Biochemist: The target is a DUF2007 domain-containing protein from a Rikenellaceae bacterium: MKDTKMDSTSLIALARFDRAEQLAVARSILDNANIDSVVRNEYTATILPLGDNFAAELMVREEDAARASRLLRDFIKGI

The starting antibody Fv, numbered sequentially along each chain, is: VH: DVQLQESGPSLVKPSQTLSLTCSVTGDSITSELWSWIRKFPGNRLEYMGYVLFSGFIYYNPSLKSRISITRDTSKNQYYLDLNSVTTEDTATYYCANLDGDYWGQGTLVTVSA VL: DIVLTQSPATLSVTPGNSVSLSCRASQSVSSDLHWYQQKSHESPRLLIKYASTLESGIPSRFRGRGRGTRFRLSINSVETEDFGMYFCQQAMTSYLTFGGGTKLEIK

The two are predicted to dock like this:
């Protein structure tokens, strides 16, 4: 049976990141735990100026939200 | 040092709304995952709900029609409202973070006519 | 809907002896199983995260192990301060649940 698309369950915003390197670390933590994630950018690269205007929401399935939040807690508190 | 303190009434009449406040000091309410947990007579613990970093809130399905959790970041507080209470809602109510390393002292709420 | 079954319900022990407490999950929780202690008139205290990681400040006589559906908490050489309730708790799903608890009491 072919894979269904990610939206077969509700997606919810887990956290927001202002730097691309922070988002990448967060996604790596979730990947290591086999938690699927998608990124929702509020800005495109064409409107982000040089420097620190990156903004993205990290989205997970609702069923994974508690586990994902707990896995990211120490990382988020440290930034 | 993070400290949590529950406040609210200790006695609530059946059919009324039970309303509790958790006051948090020593950390921003937006930098942690906060929850409400209750302990029934007989030592059963139950998660009631919790708040994610984004502000999204999960509720225990058994309470979903009666529960509301809200927060006020300017006061560094979060709240529990439980509607239409019965004597079965008599319990000690705790605020705690989801990871379980910070707990309030707990407040006994008795639901009695 | 993950049910955690703790056994025994009550465990009587003489200080100095070792004990082992059981927690069984109705379906796999991988390693997302955590242990709490609650003494009379106190709030719960986190002992062990992720089945086996001892929290800072918890005596080394506490040890957790297990994965999947079967977990154990061991206490080597029980001390009088250890008596109270012990709960397991899963966080594999967004609907977190506790076990029914094991009461550790003096024999």
């Amino acid at each position: 049976m072919k894979d269904t698309k990610m939206d077969s369950t509700s997606l919810i915003a887990l956290a927001r990141f202002d730097r691309a390197e922070q988002l990448a670390v967060a996604r790596s933590i979730l990947d290591n735990a086999n938690i699927d994630s998608v990124v929702r950018n509020e800005y495109t690269a064409t409107i982000l100026p040089l420097g620190d205007n990156f903004a993205a929401e990290l989205m997970v399935r609702e069923e994974d939200a508690a586990r994902a939040s707990r896995l990211l807690r120490d990382f988020i508190k440290g930034i | 040092d993070v400290q949590l303190q529950e406040s609210g009434p200790s006695l609530v009449k059946p059919s009324q709304t039970l309303s509790l406040t958790c006051s948090v000091t020593g950390d921003s309410i937006t930098s942690e995952l906060w929850s409400w947990i209750r302990k029934f007579p007989g030592n059963r613990l139950e998660y009631m709900g919790y708040v994610l970093f984004s502000g999204f809130i999960y509720y225990n399905p058994s309470l979903k029609s009666r529960i509301s959790i809200t927060r006020d970041t300017s006061k560094n507080q979060y709240y529990l409202d439980l509607n239409s209470v019965t004597t079965e809602d008599t319990a000690t109510y705790y605020c705690a973070n989801l990871d379980g390393d910070y707990w309030g002292q707990g407040t006994l709420v008795t639901v009695s006519a | 809907d993950i049910v955690l079954t703790q056994s025994p319900a009550t465990l009587s022990v003489t200080p100095g002896n070792s004990v082992s407490l059981s927690c069984r999950a109705s379906q796999s929780v991988s390693s997302d199983l955590h242990w709490y202690q609650q003494k009379s008139h106190e709030s719960p205290r986190l002992l062990i995260k992720y089945a086996s990681t001892l929290e800072s400040g918890i005596p080394s006589r506490f040890r957790g192990r297990g994965r999947g559906t079967r977990f154990r908490l061991s206490i080597n050489s029980v001390e009088t301060e250890d008596f109270g309730m012990y709960f397991c708790q899963q966080a594999m799903t967004s609907y977190l649940t506790f076990g029914g608890g094991t009461k550790l009491e003096i024999k």

Structural biologist: All structures and binding effects here are computed predictions, not experimental measurements.

Biochemist: What does VL D32E, in CDR-L1, do?

Structural biologist: Predicted affinity is essentially unchanged, so the starting design remains the current lead. VL Asp32 forms a salt bridge with target Arg67. The longer glutamate keeps that pairing and also lies against the arginine, without evident benefit.

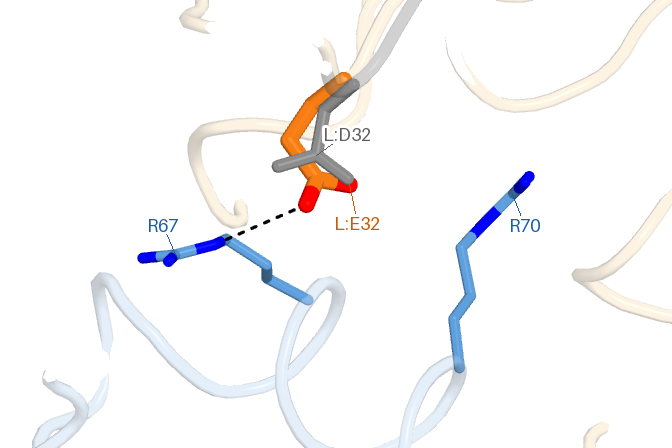
VL D32E near target Arg67 and Arg70, with the old side chain gray, the new one orange and target residues blue. In every panel, a dashed line is a polar contact in that particular model; the text goes by what most predictions agree on, which may be fewer bonds.

Biochemist: And VH S54R, in CDR-H2?

Structural biologist: It is computed to be neutral and is not kept. VH Ser54 sits against a target strand, hydrogen bonding to the backbone of Ala13 and Leu14. Arginine gives up those bonds but touches target Ala15 and forms a salt bridge with Glu57, so gains and losses may cancel.

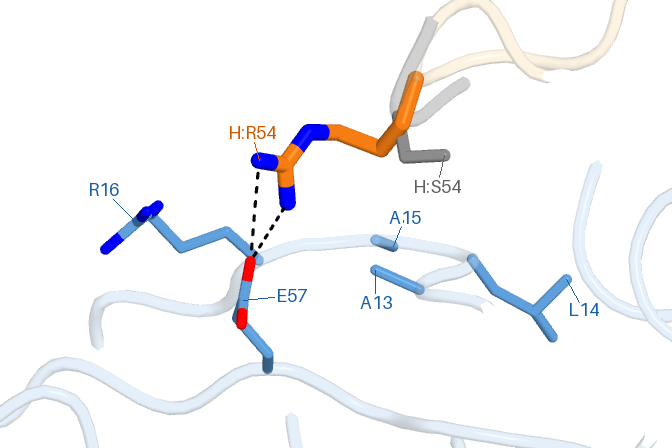
VH S54R beside target Ala13, Leu14, Ala15 and Glu57.

Biochemist: What about the neighboring change, VH F53W?

Structural biologist: Predicted binding is stronger, and this becomes the current lead. Phenylalanine rests on the target's helical Arg73 and Ile76. Tryptophan keeps those contacts, reaches Ala15 and Ser69, and hydrogen bonds to the Ser69 backbone, while its own backbone pairs with target Leu14. The larger ring probably helps by spanning helix and strand.

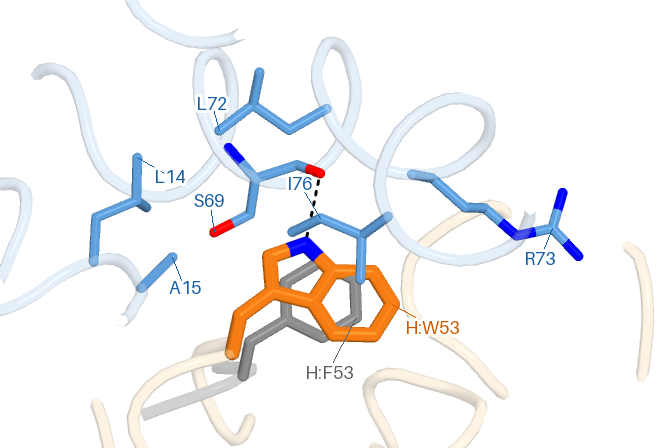
VH F53W among target Leu14, Ala15, Ser69, Arg73 and Ile76.

Biochemist: With that tryptophan present, how does VH S54R/VL D32N fare?

Structural biologist: Predicted affinity decreases sharply, and neither change is kept. VH Arg54 again trades serine's backbone bonds for a salt bridge with target Glu57, but now approaches the like-charged Arg16, and VH Trp53 loses its bond to target Leu14. VL Asn32 still touches target Arg67 but lacks a complementary charge. Since S54R alone is neutral beside VH Phe53, the cost could come from its new surroundings, the VL change, or both.

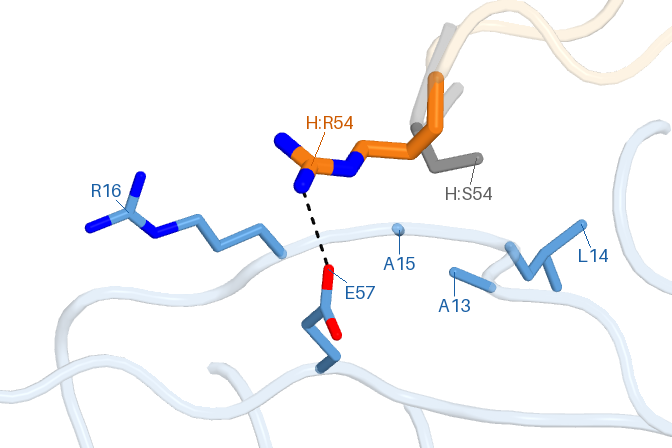
VH S54R with target Ala13, Leu14, Arg16 and Glu57.

Biochemist: What comes of VL M92L/T93K, in CDR-L3?

Structural biologist: Predicted binding is about the same, so the current lead stands. Leucine contacts target Arg67 as methionine does. VL Thr93 only grazes target Glu63 and Ala66, whereas lysine forms a salt bridge with Glu63, yet the pair brings no net gain.

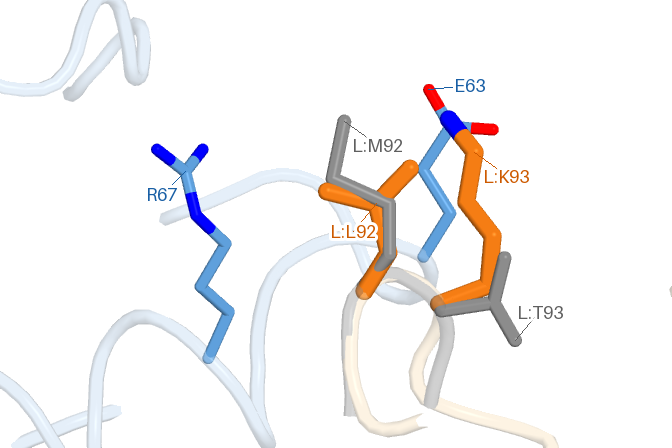
VL M92L/T93K near target Glu63 and Arg67.

Biochemist: And the combination VH F56S/VL T93K?

Structural biologist: This step is predicted to stabilize the complex, and both changes join VH F53W in the current lead. In CDR-H2, the small serine touches target Ile12, as phenylalanine does. Here VL Lys93 merely skims target Glu63 and Ala66. Target Arg70 regains a salt bridge with VH Asp99 but loses its packing against VH Leu98. These contacts do not clearly explain the gain, and neither change can be credited alone.

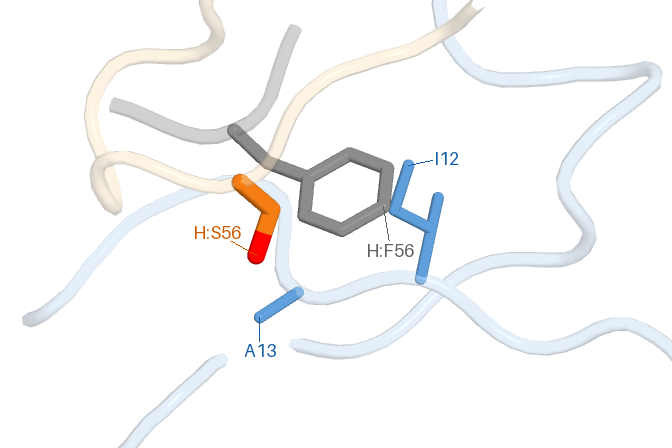
VH F56S beside target Ile12 and Ala13.

Biochemist: How does VL A91I, in CDR-L3, compare?

Structural biologist: There is no appreciable shift in predicted affinity, so alanine stays. Both residues lie against target Arg70. Isoleucine adds a hydrogen bond to it through the binder's backbone, but the salt bridge from VH Asp99 to that arginine disappears, perhaps offsetting the addition.

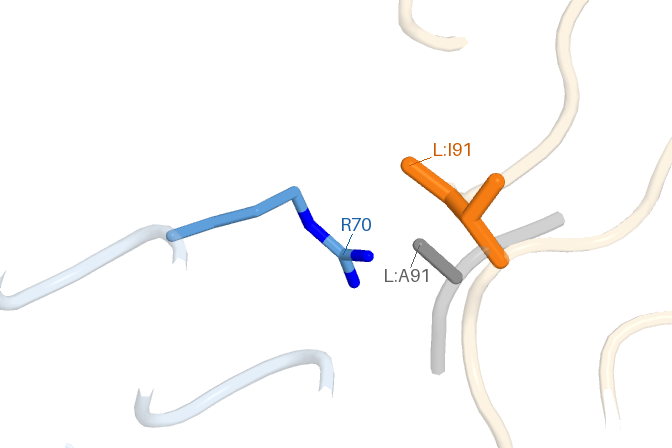
VL A91I next to target Arg70.

Biochemist: What happens with VH S54N/VL K93S?

Structural biologist: Predicted binding is much weaker, and the pair is dropped. Asparagine keeps the bond to target Ala13 but loses serine's close fit along the strand and its backbone pairing with Leu14. VL position 93 remains peripheral, although neighboring Ser94 loses its bonds to target Ala65 and Ala66. Either disturbance could contribute.

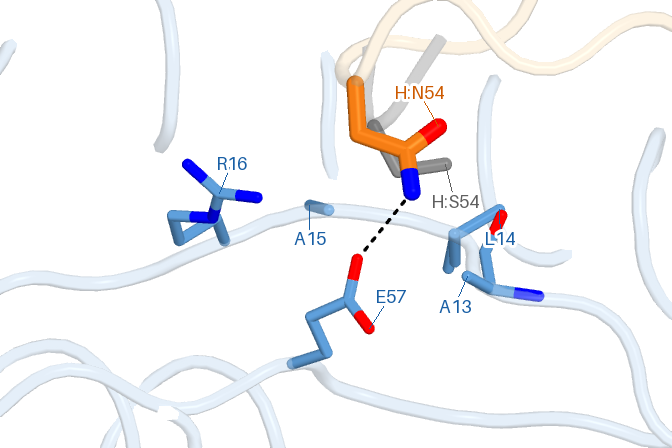
VH S54N alongside target Ala13, Leu14, Ala15 and Arg16.

Biochemist: What about VH L33D, in CDR-H1?

Structural biologist: It is computed to be strongly unfavorable, so leucine stays. Aspartate replaces leucine's packing against target Ser69 with a hydrogen bond. VH Trp53 likewise trades packing on Ser69 for a hydrogen bond, and loses its backbone pairing with target Leu14. Stripping water from a carboxylate is costly, and that penalty, with the disturbed tryptophan, may outweigh the new bonds.

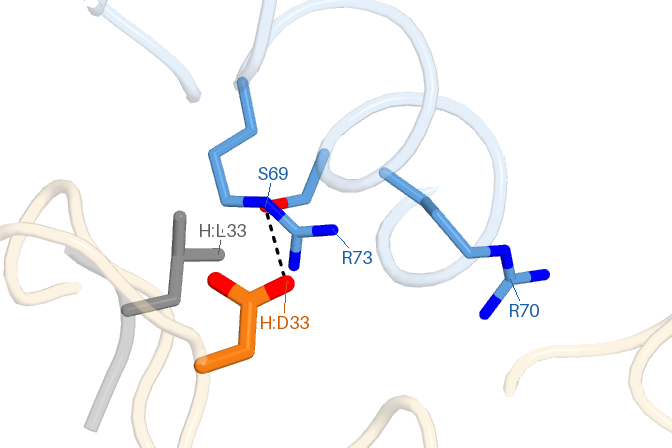
VH L33D near target Ser69, Arg70 and Arg73.

Biochemist: And VH W53N/D101H?

Structural biologist: The step is predicted to destabilize the complex greatly and is not adopted. Asparagine still touches target Ala15 and Ile76, but gives up tryptophan's contacts with Leu14, Ser69, Leu72 and Arg73. In CDR-H3, VH Asp101 forms a salt bridge with target Arg73, which histidine hardly reaches. Lost surface coverage and lost charge pairing are both plausible causes.

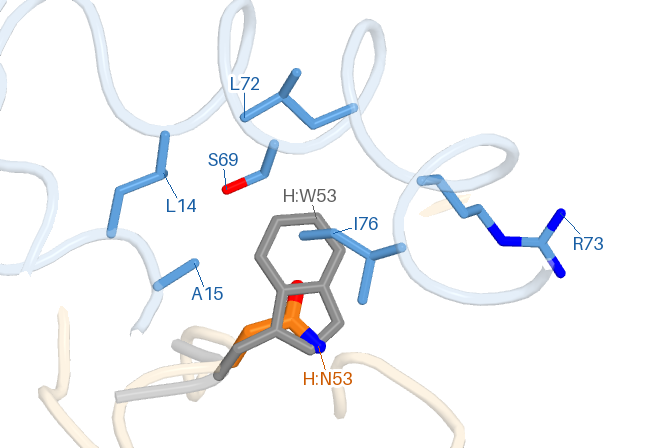
VH W53N among target Leu14, Ala15, Ser69, Leu72, Arg73 and Ile76.

Biochemist: How does VH D99G/VL L96F, in CDR-H3 and CDR-L3, turn out?

Structural biologist: Predicted affinity decreases substantially, leaving the current lead in place. Glycine removes the aspartate's salt bridges to target Arg70 and Arg73. VL Phe96 presses against target Ala66, which leucine only brushes, and VH Ser54 no longer rests on target Leu14. This step alone cannot separate the lost charge from the added bulk.

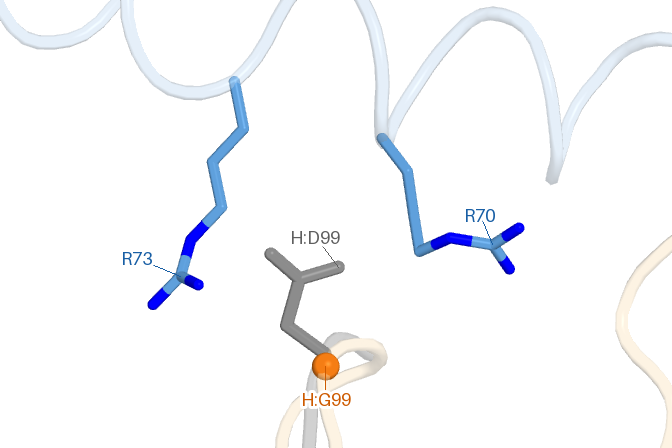
VH D99G with target Arg70 and Arg73.

Biochemist: What if the pairing is VH D99G/VL Y50F?

Structural biologist: That is computed to be roughly neutral, and the current lead is retained. The same salt bridges vanish, but in CDR-L2 phenylalanine preserves tyrosine's contact with target Arg70, and VL Gln89 gains a hydrogen bond to that arginine. VH Asp99 thus appears dispensable in this setting. That casts suspicion on VL L96F in the previous step, although compensation here is also possible.

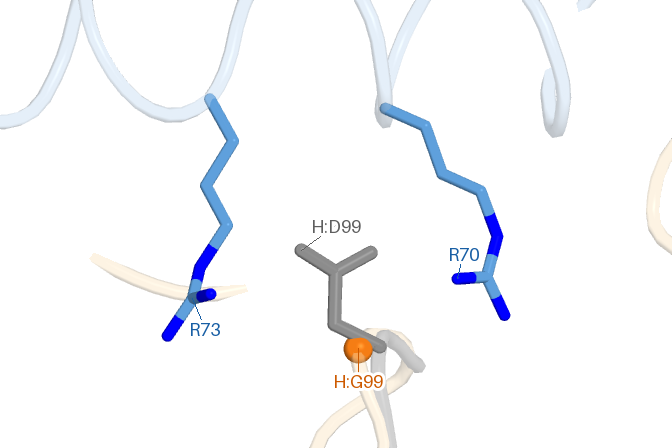
VH D99G beside target Arg70 and Arg73.

Biochemist: What does VL S94I, in CDR-L3, do?

Structural biologist: Predicted binding is far weaker, so serine is retained. VL Ser94 hydrogen bonds to the backbone of target Glu62, Glu63, Ala65 and Ala66, in a helical stretch. Isoleucine loses that network and simply leans on Glu62. The site seems suited to a small hydroxyl that can both donate and accept hydrogen bonds, which a branched hydrocarbon cannot do.

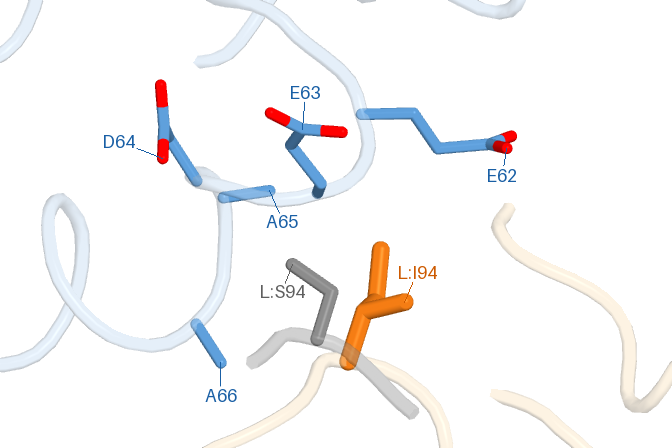
VL S94I against target Glu62 through Ala66.

Biochemist: And VH Y102H/VL D32E?

Structural biologist: Predicted affinity holds about level, and neither change is carried forward. VH Tyr102, in CDR-H3, scarcely reaches target Arg73, so histidine's lack of steady contact probably costs little. VL Glu32 stays against target Arg67 but here lacks aspartate's salt bridge, suggesting that this bridge is not critical.

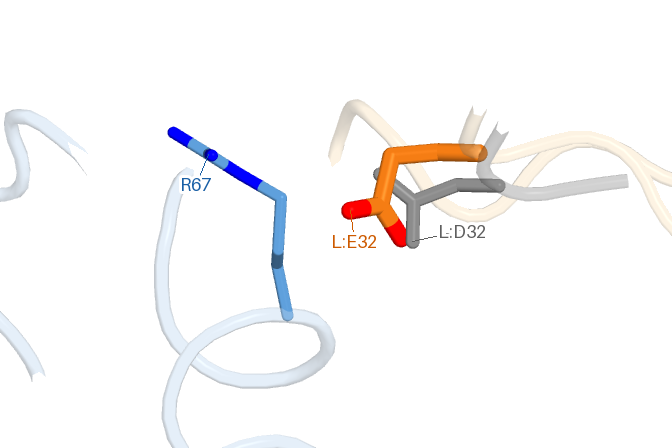
VL D32E next to target Arg67.

Biochemist: What is the effect of VH W53Y/S54Q?

Structural biologist: The pair is computed to be highly unfavorable and is set aside. Tyrosine retains much of tryptophan's footprint but misses target Leu72 and Arg73. Glutamine keeps the backbone pairing with target Leu14 and gains a hydrogen bond to Glu57, while losing serine's bond to Ala13 and its fit against Ala13 and Leu14. The smaller ring, its longer neighbor, or both may be responsible.

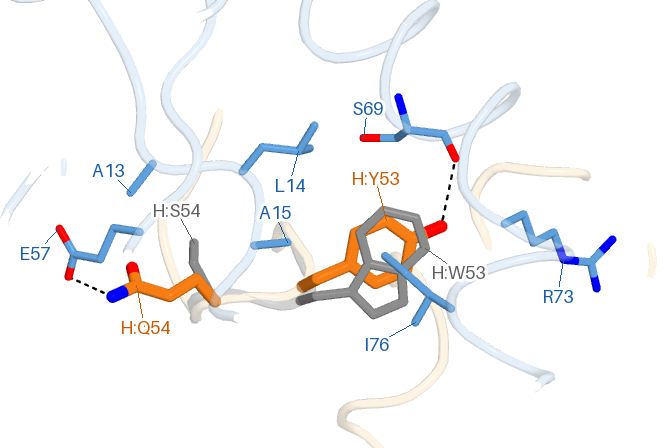
VH W53Y/S54Q with target Ala13, Leu14, Glu57, Ser69, Arg73 and Ile76.

Biochemist: Which design is best overall?

Structural biologist: The one carrying VH F53W/F56S and VL T93K, with much stronger predicted binding than the start and a confidently modelled interface: VH: DVQLQESGPSLVKPSQTLSLTCSVTGDSITSELWSWIRKFPGNRLEYMGYVLWSGSIYYNPSLKSRISITRDTSKNQYYLDLNSVTTEDTATYYCANLDGDYWGQGTLVTVSA VL: DIVLTQSPATLSVTPGNSVSLSCRASQSVSSDLHWYQQKSHESPRLLIKYASTLESGIPSRFRGRGRGTRFRLSINSVETEDFGMYFCQQAMKSYLTFGGGTKLEIK

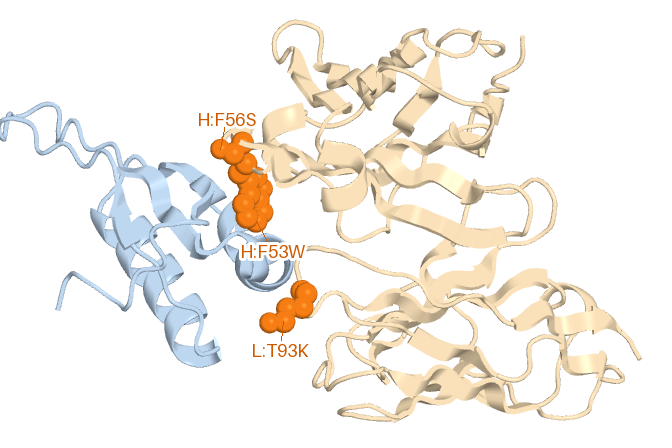
The final complex, with the target pale blue, the binder pale orange and side chains that differ from the start as orange spheres.

Biochemist: So what does this target want from a binder?

Structural biologist: The predictions favor a large aromatic, tryptophan, at VH 53 to span the target's strand and helix, with a nonpolar leucine at VH 33 against target Ser69. They favor small serines at VH 54 and VL 94 to hydrogen bond with the target's backbone. VH Ser56 and VL Lys93 are favored together, for unclear reasons.

Around these, acidic VH Asp27, Glu32, Asp99 and Asp101 meet the basic patch of target Arg70, Arg73 and Lys77, while either aspartate or glutamate at VL 32 suits target Arg67. Not every salt bridge appears necessary, and adding one need not raise predicted affinity.

The clearest things to avoid are aspartate at VH 33 and a bulky hydrophobe like isoleucine at VL 94. The predictions also discourage shrinking VH 53 or enlarging VH 54 or VL 96, though those warnings rest on combined changes.